A protein surface that mixes acidic side chains with exposed aromatic and aliphatic ones poses an awkward problem. Covering nonpolar groups is generally favorable, but taking water away from a neighboring carboxylate is costly unless something replaces its hydrogen bonds. The target here, a bacterial toxin, presents such a surface on its helices and an adjoining strand, and the binder is a nanobody (VHH).

Target sequence: MKEIELTPKAEEDLEAIWDYSFRQFGVVQADAYIGRIAAVFDVLAMHDIGTHRAELGEDICSLPVEQHMIYFVSSHSVVTIIRILSQSQDTARHEPWI

Starting nanobody: EVQLLESGGGLVQPGGSLRLSCAASGFNGGVPFESWVRQAPGKGPEWVSGIRNFTHNTYYADSVKGRFTISRDNSKNTLYLQMNSLRAEDTAVYYCARFAFPFRGRPKFYRGQGTLVTVSS

Backbone model:
């Protein structure tokens, strides 16, 4: 089982997602949504899944979760979460730079 | 070992003030979603306030806005809740809580053992 590592930018993304969810739906829904995203990190730690995104960079992969997209790089021992963006932002062509 | 330890509770008259502290230890990095939750006798838990590490934004339940202030001291890894203008309905056990995304390991919810606040005339 791989370890999960978040870039600082991915951590910022999680806080922004929580903040938006809190303002729209309140704390119960915001906490639940963050929990569902975190559960997908466990799946990524256990399974080699996701879609290659060569247009974003070599070795970059993505996986949808709810209304967001997780962008990551997977090695033998670690999954590095690069960004977590809304699926509408995915079409805006974001660079996954740390 | 992750530990959260609340302190600062006690008996206070209506209109009084208390400052709660939550000392954290054993956390191995990550971005904590820190909050205060309270539970009055015979009731379910109620979220009171939260703070975010990157933005430093603070959040409050409507029932405490303007009376309570959440803050952190990063050098001491300690979360605070300043409670002013206390009312009888604020009587509860107060818990600090952390939903942490560690750099290594699994995201996890942590809660301390709580500190009792009693507001009584």
């Amino acid at each position: 089982m791989k370890e999960i590592e978040l870039t600082p930018k991915a951590e910022e993304d999680l806080e922004a997602i929580w903040d938006y969810s809190f303002r729209q739906f309140g704390v119960v829904q915001a906490d639940a949504y963050i929990g569902r995203i975190a559960a997908v990190f466990d799946v990524l730690a256990m399974h080699d899944i996701g879609t290659h995104r060569a247009e974003l960079g070599e070795d970059i992969c993505s996986l949808p979760v709810e209304q967001h997209m997780i962008y990551f790089v997977s090695s033998h021992s670690v999954v590095t979460i690069i960004r977590i963006l809304s699926q509408s932002q995915d079409t805006a062509r974001h660079e996954p730079w740390i | 070992e992750v530990q959260l330890l609340e302190s600062g509770g006690g008996l206070v008259q209506p209109g009084g003030s208390l400052r709660l502290s939550c000392a954290a230890s054993g956390f191995n990095g990550g971005v904590p979603f820190e909050s205060w939750v309270r539970q009055a006798p015979g009731k379910g838990p109620e979220w009171v306030s939260g703070i975010r590490n990157f933005t430093h934004n603070t959040y409050y339940a409507d029932s405490v806005k303007g009376r309570f202030t959440i803050s952190r001291d990063n050098s001491k890894n300690t979360l605070y809740l300043q409670m002013n203008s206390l009312r009888a309905e604020d009587t509860a056990v107060y818990y600090c809580a952390r939903f942490a995304f560690p750099f290594r390991g699994r995201p996890k919810f942590y809660r301390g053992q709580g500190t009792l606040v009693t507001v009584s005339s």

All structures and binding effects described here are computed predictions, and none has been measured. Residues are numbered sequentially along each chain, without an antibody numbering scheme. Mutations are always in the binder, and each variant is made from, and compared with, the best design so far. The starting nanobody cannot be placed reliably on the toxin, so its contacts are unknown.

## Variant 1: V31L

V31L lengthens a nonpolar side chain in CDR1, the first of the three binding loops. The mutation is predicted to destabilize the complex. The binder's position remains uncertain, so no contact explains the result, and Val31 stays.

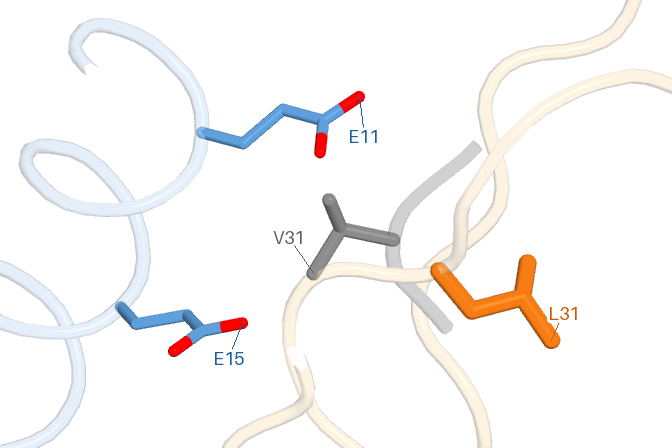
V31L is shown with the old side chain in gray, the new one in orange, and target Glu11 and Glu15 in blue. Only one of the repeated predictions is pictured each time, with dashes for its possible hydrogen bonds; the discussion ignores those that don't recur across predictions.

## Variant 2: V31I, R52S, F103D, R106S

V31I in CDR1 comes with R52S in CDR2 and with F103D and R106S in CDR3. Together they are predicted to destabilize the complex and are dropped. Losing two arginines and adding an aspartate may suit an acidic surface poorly, though there is no dependable structure to check this against.

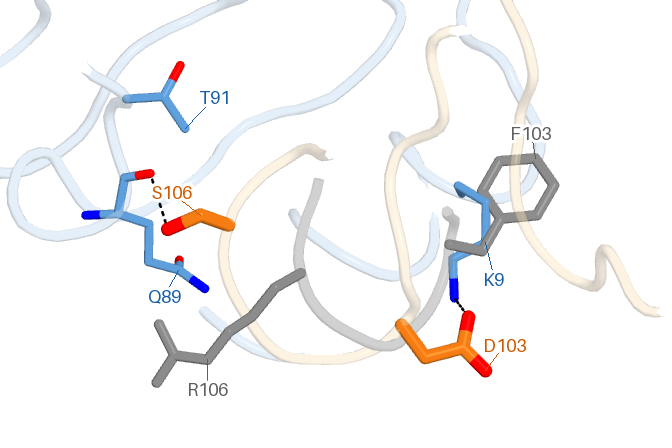
R106S and F103D appear with target Lys9, Gln89 and Thr91, the old binder superimposed on the new pose.

## Variant 3: R52K, F54H

In CDR2, R52K keeps a positive charge while F54H introduces a smaller, more polar ring. The prediction is a less stable complex, so neither is kept. With the placement still unresolved, the cause is unclear.

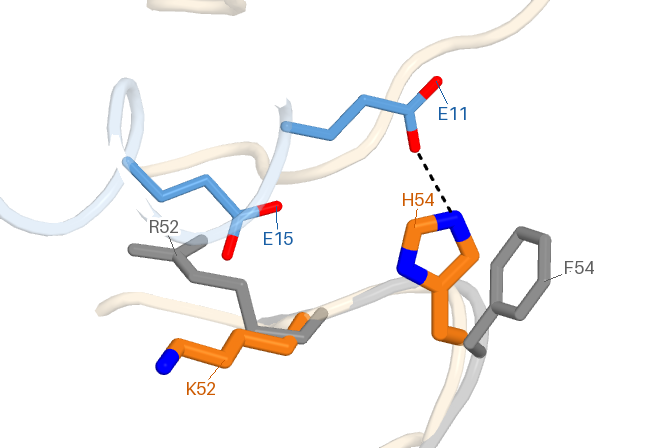
F54H and R52K appear with target Glu11 and Glu15, the old binder overlaid on the new pose.

## Variant 4: Y59K, F103W

Y59K trades a CDR2 aromatic ring for a flexible cation, and F103W enlarges a ring in CDR3. This pair is predicted to destabilize the complex and is discarded. No contacts can be assigned, but added positive charge does not appear to guarantee a gain.

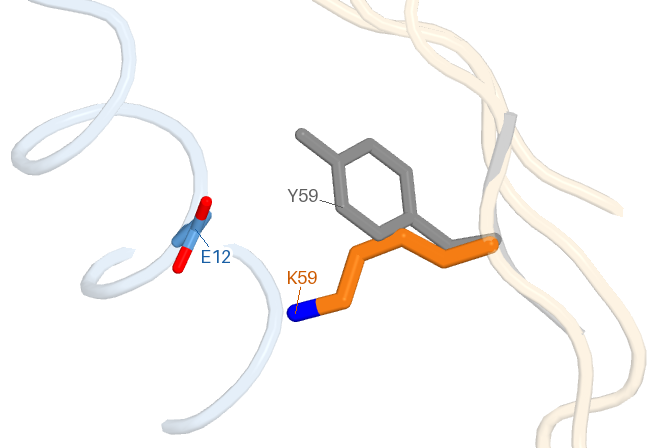
Y59K is drawn with target Glu12, the old binder superimposed on the new pose.

## Variant 5: G105L

G105L puts a branched side chain on a flexible CDR3 position. Predicted stability is essentially unchanged. The binder still has no well-defined placement, and Gly105 is retained.

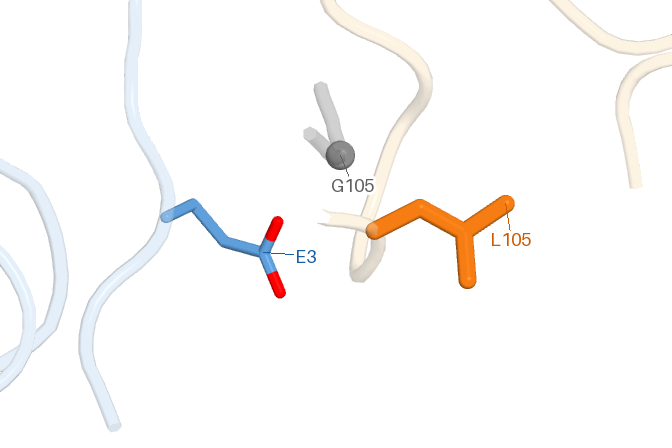
G105L is shown with target Glu3.

## Variant 6: R52S, R106D

R52S removes a positive charge from CDR2, and R106D reverses one in CDR3. The combination is predicted to destabilize the complex and is not kept. As in variant 2, a more negative binder fares worse, which suggests an electrostatic cost, although the contacts remain unknown.

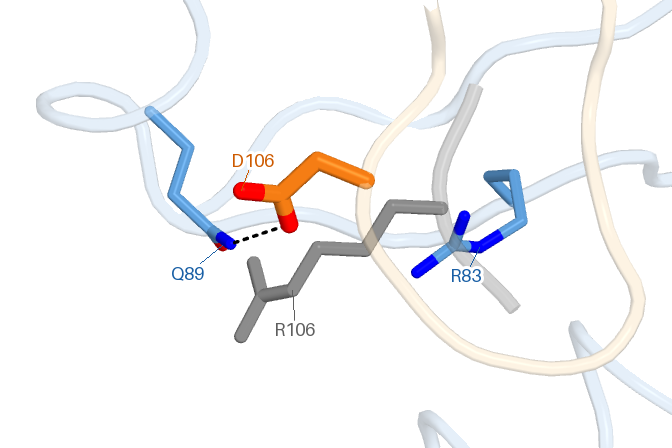
R106D appears with target Arg83 and Gln89, the old binder overlaid on the new pose.

## Variant 7: G30F, F54Y, T55V, N57H

G30F adds a ring to CDR1, while F54Y, T55V and N57H redistribute the polar groups of CDR2. Destabilization is predicted, with no trustworthy interface to explain it. The starting nanobody remains the best design so far.

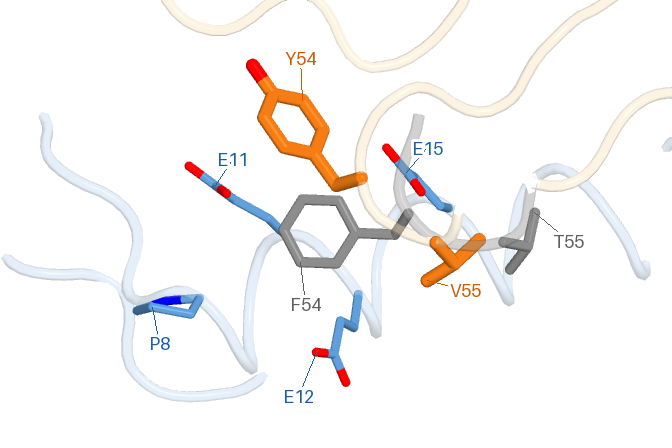
F54Y and T55V are shown with target Pro8, Glu11, Glu12 and Glu15.

## Variant 8: P32L, F33M, N57R, P102A

P32L and F33M alter CDR1, N57R adds a charge to CDR2, and P102A removes a proline from CDR3. The set is predicted to stabilize the complex greatly, and all four mutations are carried forward.

The binder now adopts a well-defined position. Its Leu32 rests against target Glu11, and its Met33 touches target Glu15, Trp18 and Ile34. Binder Arg57 lies near the like-charged target Arg23, while Ala102 makes no consistent contact. Replacing the prolines may let the loops take shapes that fit the helices, but no single mutation can be credited.

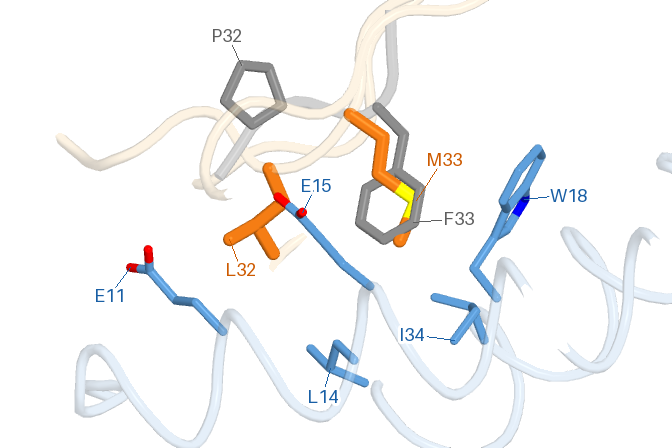
F33M and P32L are shown with target Glu11, Leu14, Glu15, Trp18 and Ile34.

## Variant 9: Y59Q

Y59Q replaces a CDR2 tyrosine that lies against target Trp18, Asp19 and Phe22 and hydrogen-bonds to Asp19. This single mutation is predicted to destabilize the complex severely, so Tyr59 stays. The binder loses its defined placement. Glutamine can still form hydrogen bonds, but it probably cannot replace a broad ring against the target's aromatic patch.

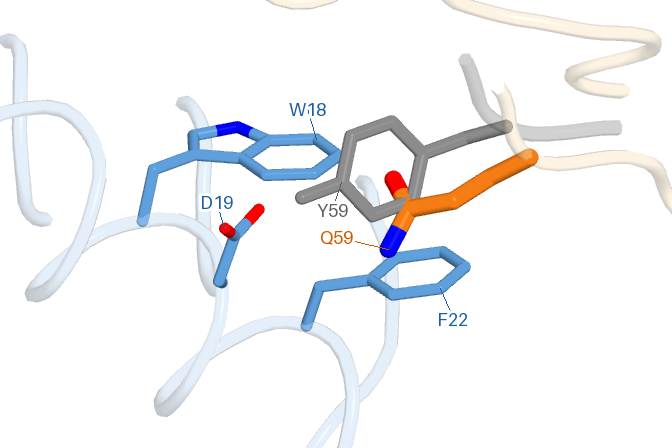
Y59Q is shown with target Trp18, Asp19 and Phe22.

## Variant 10: R106F

Binder Arg106 in CDR3 runs along target Ala38, Ala39, Phe41 and Asp42, forming a salt bridge with the aspartate. R106F is predicted to destabilize the complex greatly and is rejected. The variant cannot be positioned reliably. Phenylalanine supplies nonpolar surface but no donor for the carboxylate, a likely reason for the loss.

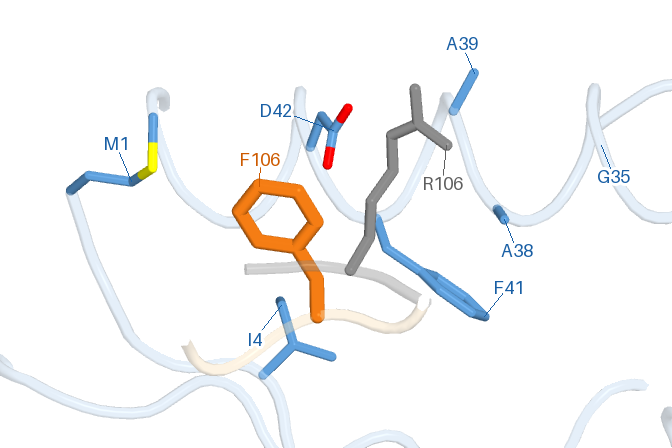
R106F is drawn with target residues including Ala38, Ala39, Phe41 and Asp42.

## Variant 11: R52L, F54M

R52L and F54M both fall in CDR2. Binder Arg52 touches target Glu15 and Trp18, while Phe54 touches target Pro8, Glu12 and Glu15 and makes a backbone hydrogen bond to Glu15. The pair is predicted to stabilize the complex and gives the new best design so far.

Leu52 keeps the same neighbors, and Met54 exchanges target Pro8 for Glu11 while preserving the backbone bond. Elsewhere, binder Arg57 gains a salt bridge with target Asp19, Arg104 reaches target Glu3, and Met33 leaves target Ile34. Arg52 has no salt bridge in the earlier model, so leucine may offer similar packing without burying a charge, though the two mutations are not tested separately.

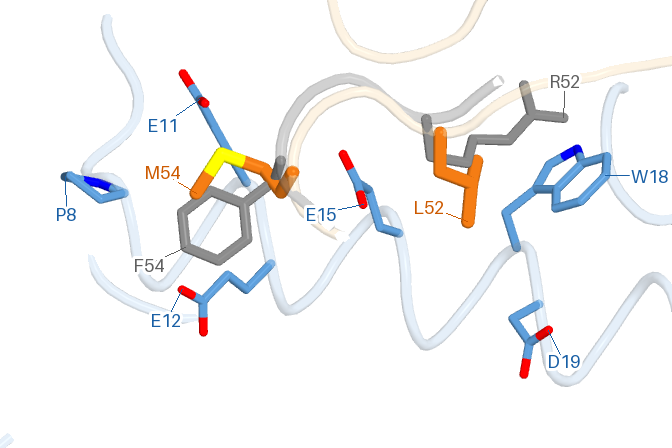
F54M and R52L are shown with target Pro8, Glu11, Glu12, Glu15, Trp18 and Asp19.

## Variant 12: Y59L, R104F

Y59L removes the tyrosine that meets target Trp18 and Phe22 and bonds to Asp19, while R104F replaces the CDR3 arginine beside target Glu3. The complex is predicted to be less stable, and both are dropped.

Leu59 and Phe104 preserve the packing contacts, and binder Leu52 gains one with target Asp19. However, the tyrosine's hydrogen bond disappears, as does one from binder Thr55 to target Glu15. These polar losses plausibly contribute.

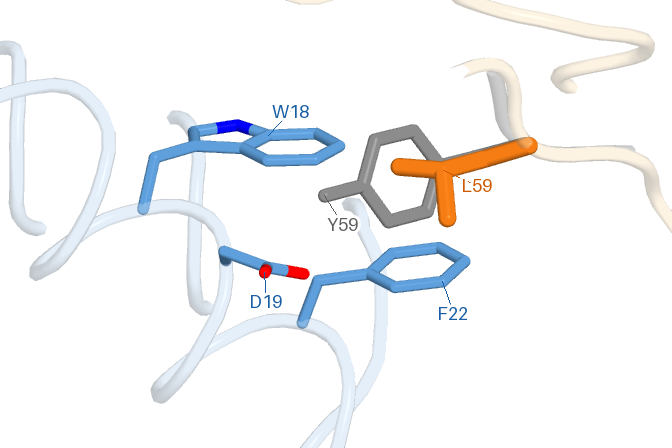
Y59L is shown with target Trp18, Asp19 and Phe22.

## Variant 13: L32H, L52H, R57M, R104N

L32H and L52H put polar rings where leucines touch target Glu11 and the Glu15/Trp18 pair, respectively. R57M removes the arginine paired with target Asp19, and R104N shortens the residue beside target Glu3. A large destabilization is predicted, and none is kept. No dependable placement survives, so the costs of altered packing and lost charge cannot be separated.

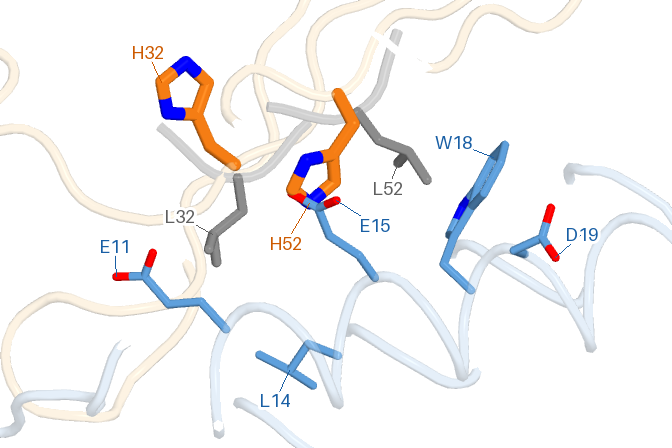
L52H and L32H appear with target Glu11, Leu14, Glu15, Trp18 and Asp19, the variant superimposed on the earlier design's pose.

## Variant 14: R104K

R104K swaps one cation for another against target Glu3. Predicted stability stays about the same, and Arg104 is retained. Lysine touches the same glutamate, suggesting that either long, positive side chain serves here.

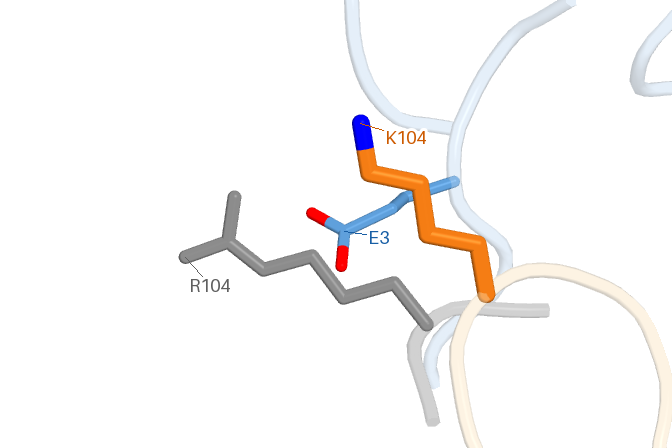
R104K is shown with target Glu3.

## Variant 15: R106W

R106W puts an indole in place of the arginine that spans target Ala38, Ala39 and Phe41 and pairs with Asp42. It is predicted to destabilize the complex, so Arg106 stays.

Trp106 touches target Ile4, Phe41 and Asp42 and hydrogen-bonds to the aspartate, but loses the alanine contacts and the salt bridge. Its NH group may explain why the penalty is milder than for phenylalanine: a neutral donor can partly replace a charged one.

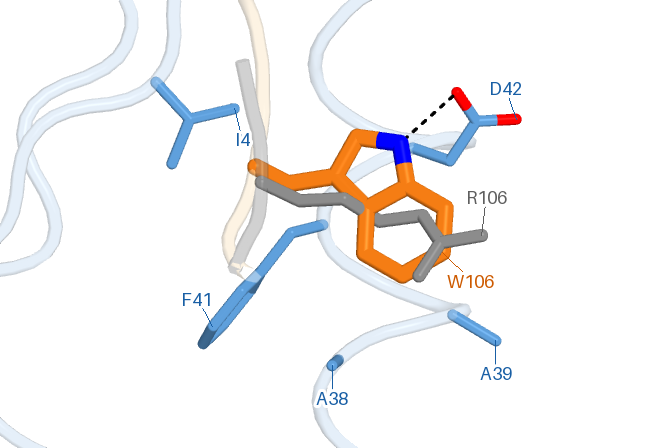
R106W is shown with target Ile4, Ala38, Ala39, Phe41 and Asp42.

## Variant 16: F101N

F101N replaces a CDR3 ring that touches target Leu6 with a small amide. The mutation is predicted to stabilize the complex and is carried forward.

Asn101 hydrogen-bonds to target Glu11. Binder Pro107 takes over the contact with target Leu6, Leu32 reaches target Leu14, and Leu52 reaches target Asp19, although Phe99 leaves target Ala38. The gain may come from the new bond, from a smaller residue letting its neighbors settle, or from both.

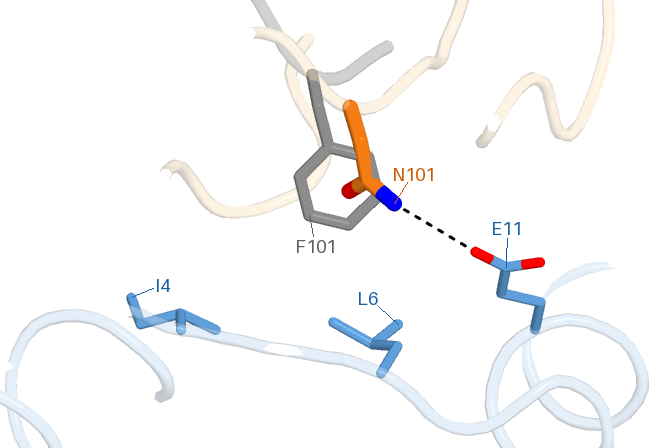
F101N is shown with target Ile4, Leu6 and Glu11.

## Variant 17: L52H, M54F

L52H changes the leucine against target Glu15, Trp18 and Asp19, and M54F restores a ring where methionine meets target Glu11, Glu12 and Glu15. No appreciable change in stability is predicted, and the best design so far stands.

His52 still touches target Glu15 and Trp18, and Phe54 keeps target Glu12 and the backbone bond to Glu15. Binder Met33 gains contact with target Glu15, while Asn101 loses its bond to target Glu11. These changes may offset one another, or that bond may matter only modestly.

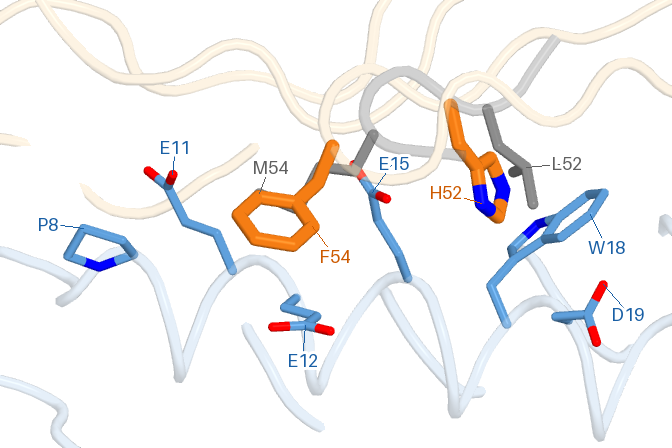
M54F and L52H are shown with target Pro8, Glu11, Glu12, Glu15, Trp18 and Asp19.

## Variant 18: T55A, R57Y, R104L, F109Y

T55A removes a hydroxyl bonded to target Glu15. R57Y and R104L replace arginines that form salt bridges with target Asp19 and Glu3, and F109Y adds a hydroxyl to the CDR3 ring against target Asp31 and Ile34. The set is predicted to destabilize the complex strongly and is discarded. The binder's position becomes uncertain. Depriving several carboxylates of partners is a likely cause, though no mutation is isolated.

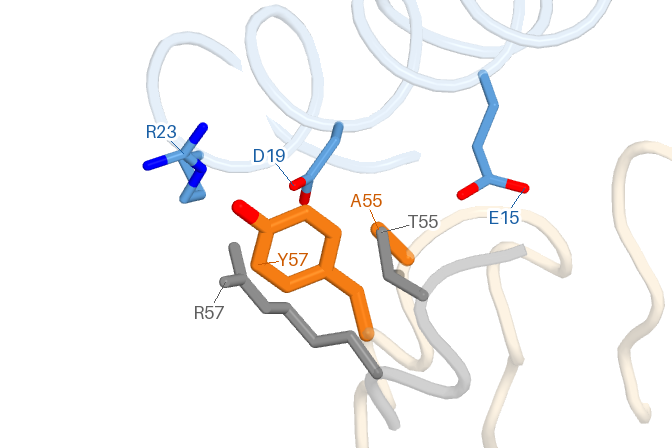
R57Y and T55A appear with target Glu15, Asp19 and Arg23, the variant overlaid on the earlier design's pose.

## Variant 19: L52N, F99S

L52N puts an amide where leucine meets target Glu15, Trp18 and Asp19, and F99S removes a CDR3 ring from target Ile34. The predicted result is a much less stable complex, and neither is kept. New contacts cannot be assigned reliably, but reduced nonpolar cover over target Trp18 and Ile34 could explain the loss.

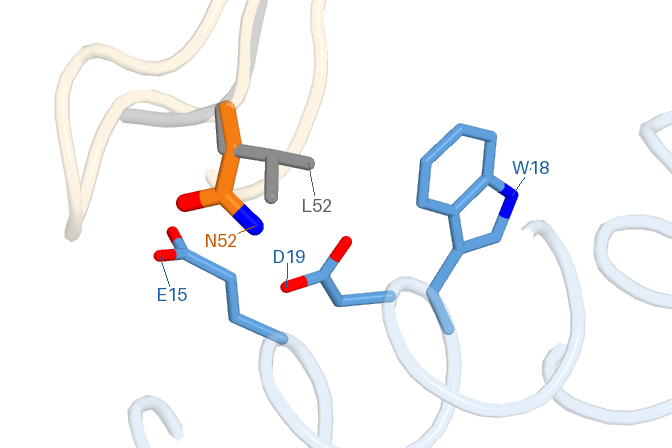
L52N appears with target Glu15, Trp18 and Asp19, the variant superimposed on the earlier design's pose.

## The final design

The best design overall is variant 16, which carries P32L, F33M, R52L, F54M, N57R, F101N and P102A. It is predicted to form a far more stable complex than the starting nanobody, with a well-defined interface.

Final sequence: EVQLLESGGGLVQPGGSLRLSCAASGFNGGVLMESWVRQAPGKGPEWVSGILNMTHRTYYADSVKGRFTISRDNSKNTLYLQMNSLRAEDTAVYYCARFANAFRGRPKFYRGQGTLVTVSS

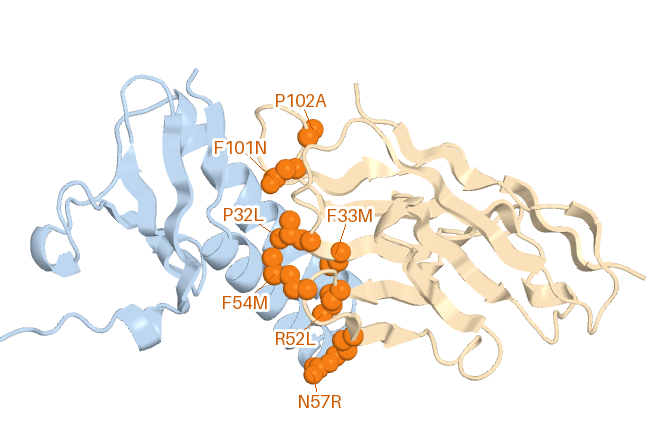
The whole final complex is shown with the target in pale blue, the binder in pale orange, and side chains that differ from the start as orange spheres.

## What this target wants

The predictions favor side chains that cover nonpolar surface while also partnering a nearby carboxylate. Single mutations make this clearest at two binder positions. Tyr59 lies against target Trp18 and Phe22 while bonding to Asp19, and Arg106 lies along target Ala38, Ala39 and Phe41 while pairing with Asp42.

Around them, the models favor nonpolar binder residues at Leu32, Met33, Leu52, Met54, Phe99, Pro107 and Phe109, with framework Trp47 against target Phe22 and Val27. Binder Thr55, Arg57 and Arg104 supply partners for target Glu15, Asp19 and Glu3, and the CDR2 backbone also bonds to Glu15. These assignments rest mostly on contacts and combined mutations, so they are less certain. Position 101 favors a small amide over phenylalanine, position 104 accepts lysine, and His52 is tolerated alongside Phe54.

The predictions argue against removing the ring at binder position 59 or the charge at 106, stripping several carboxylate partners at once, or making positions 52 and 99 small and polar together. They favor positive charge where it can reach a particular acid, and nonpolar side chains where the toxin exposes its own.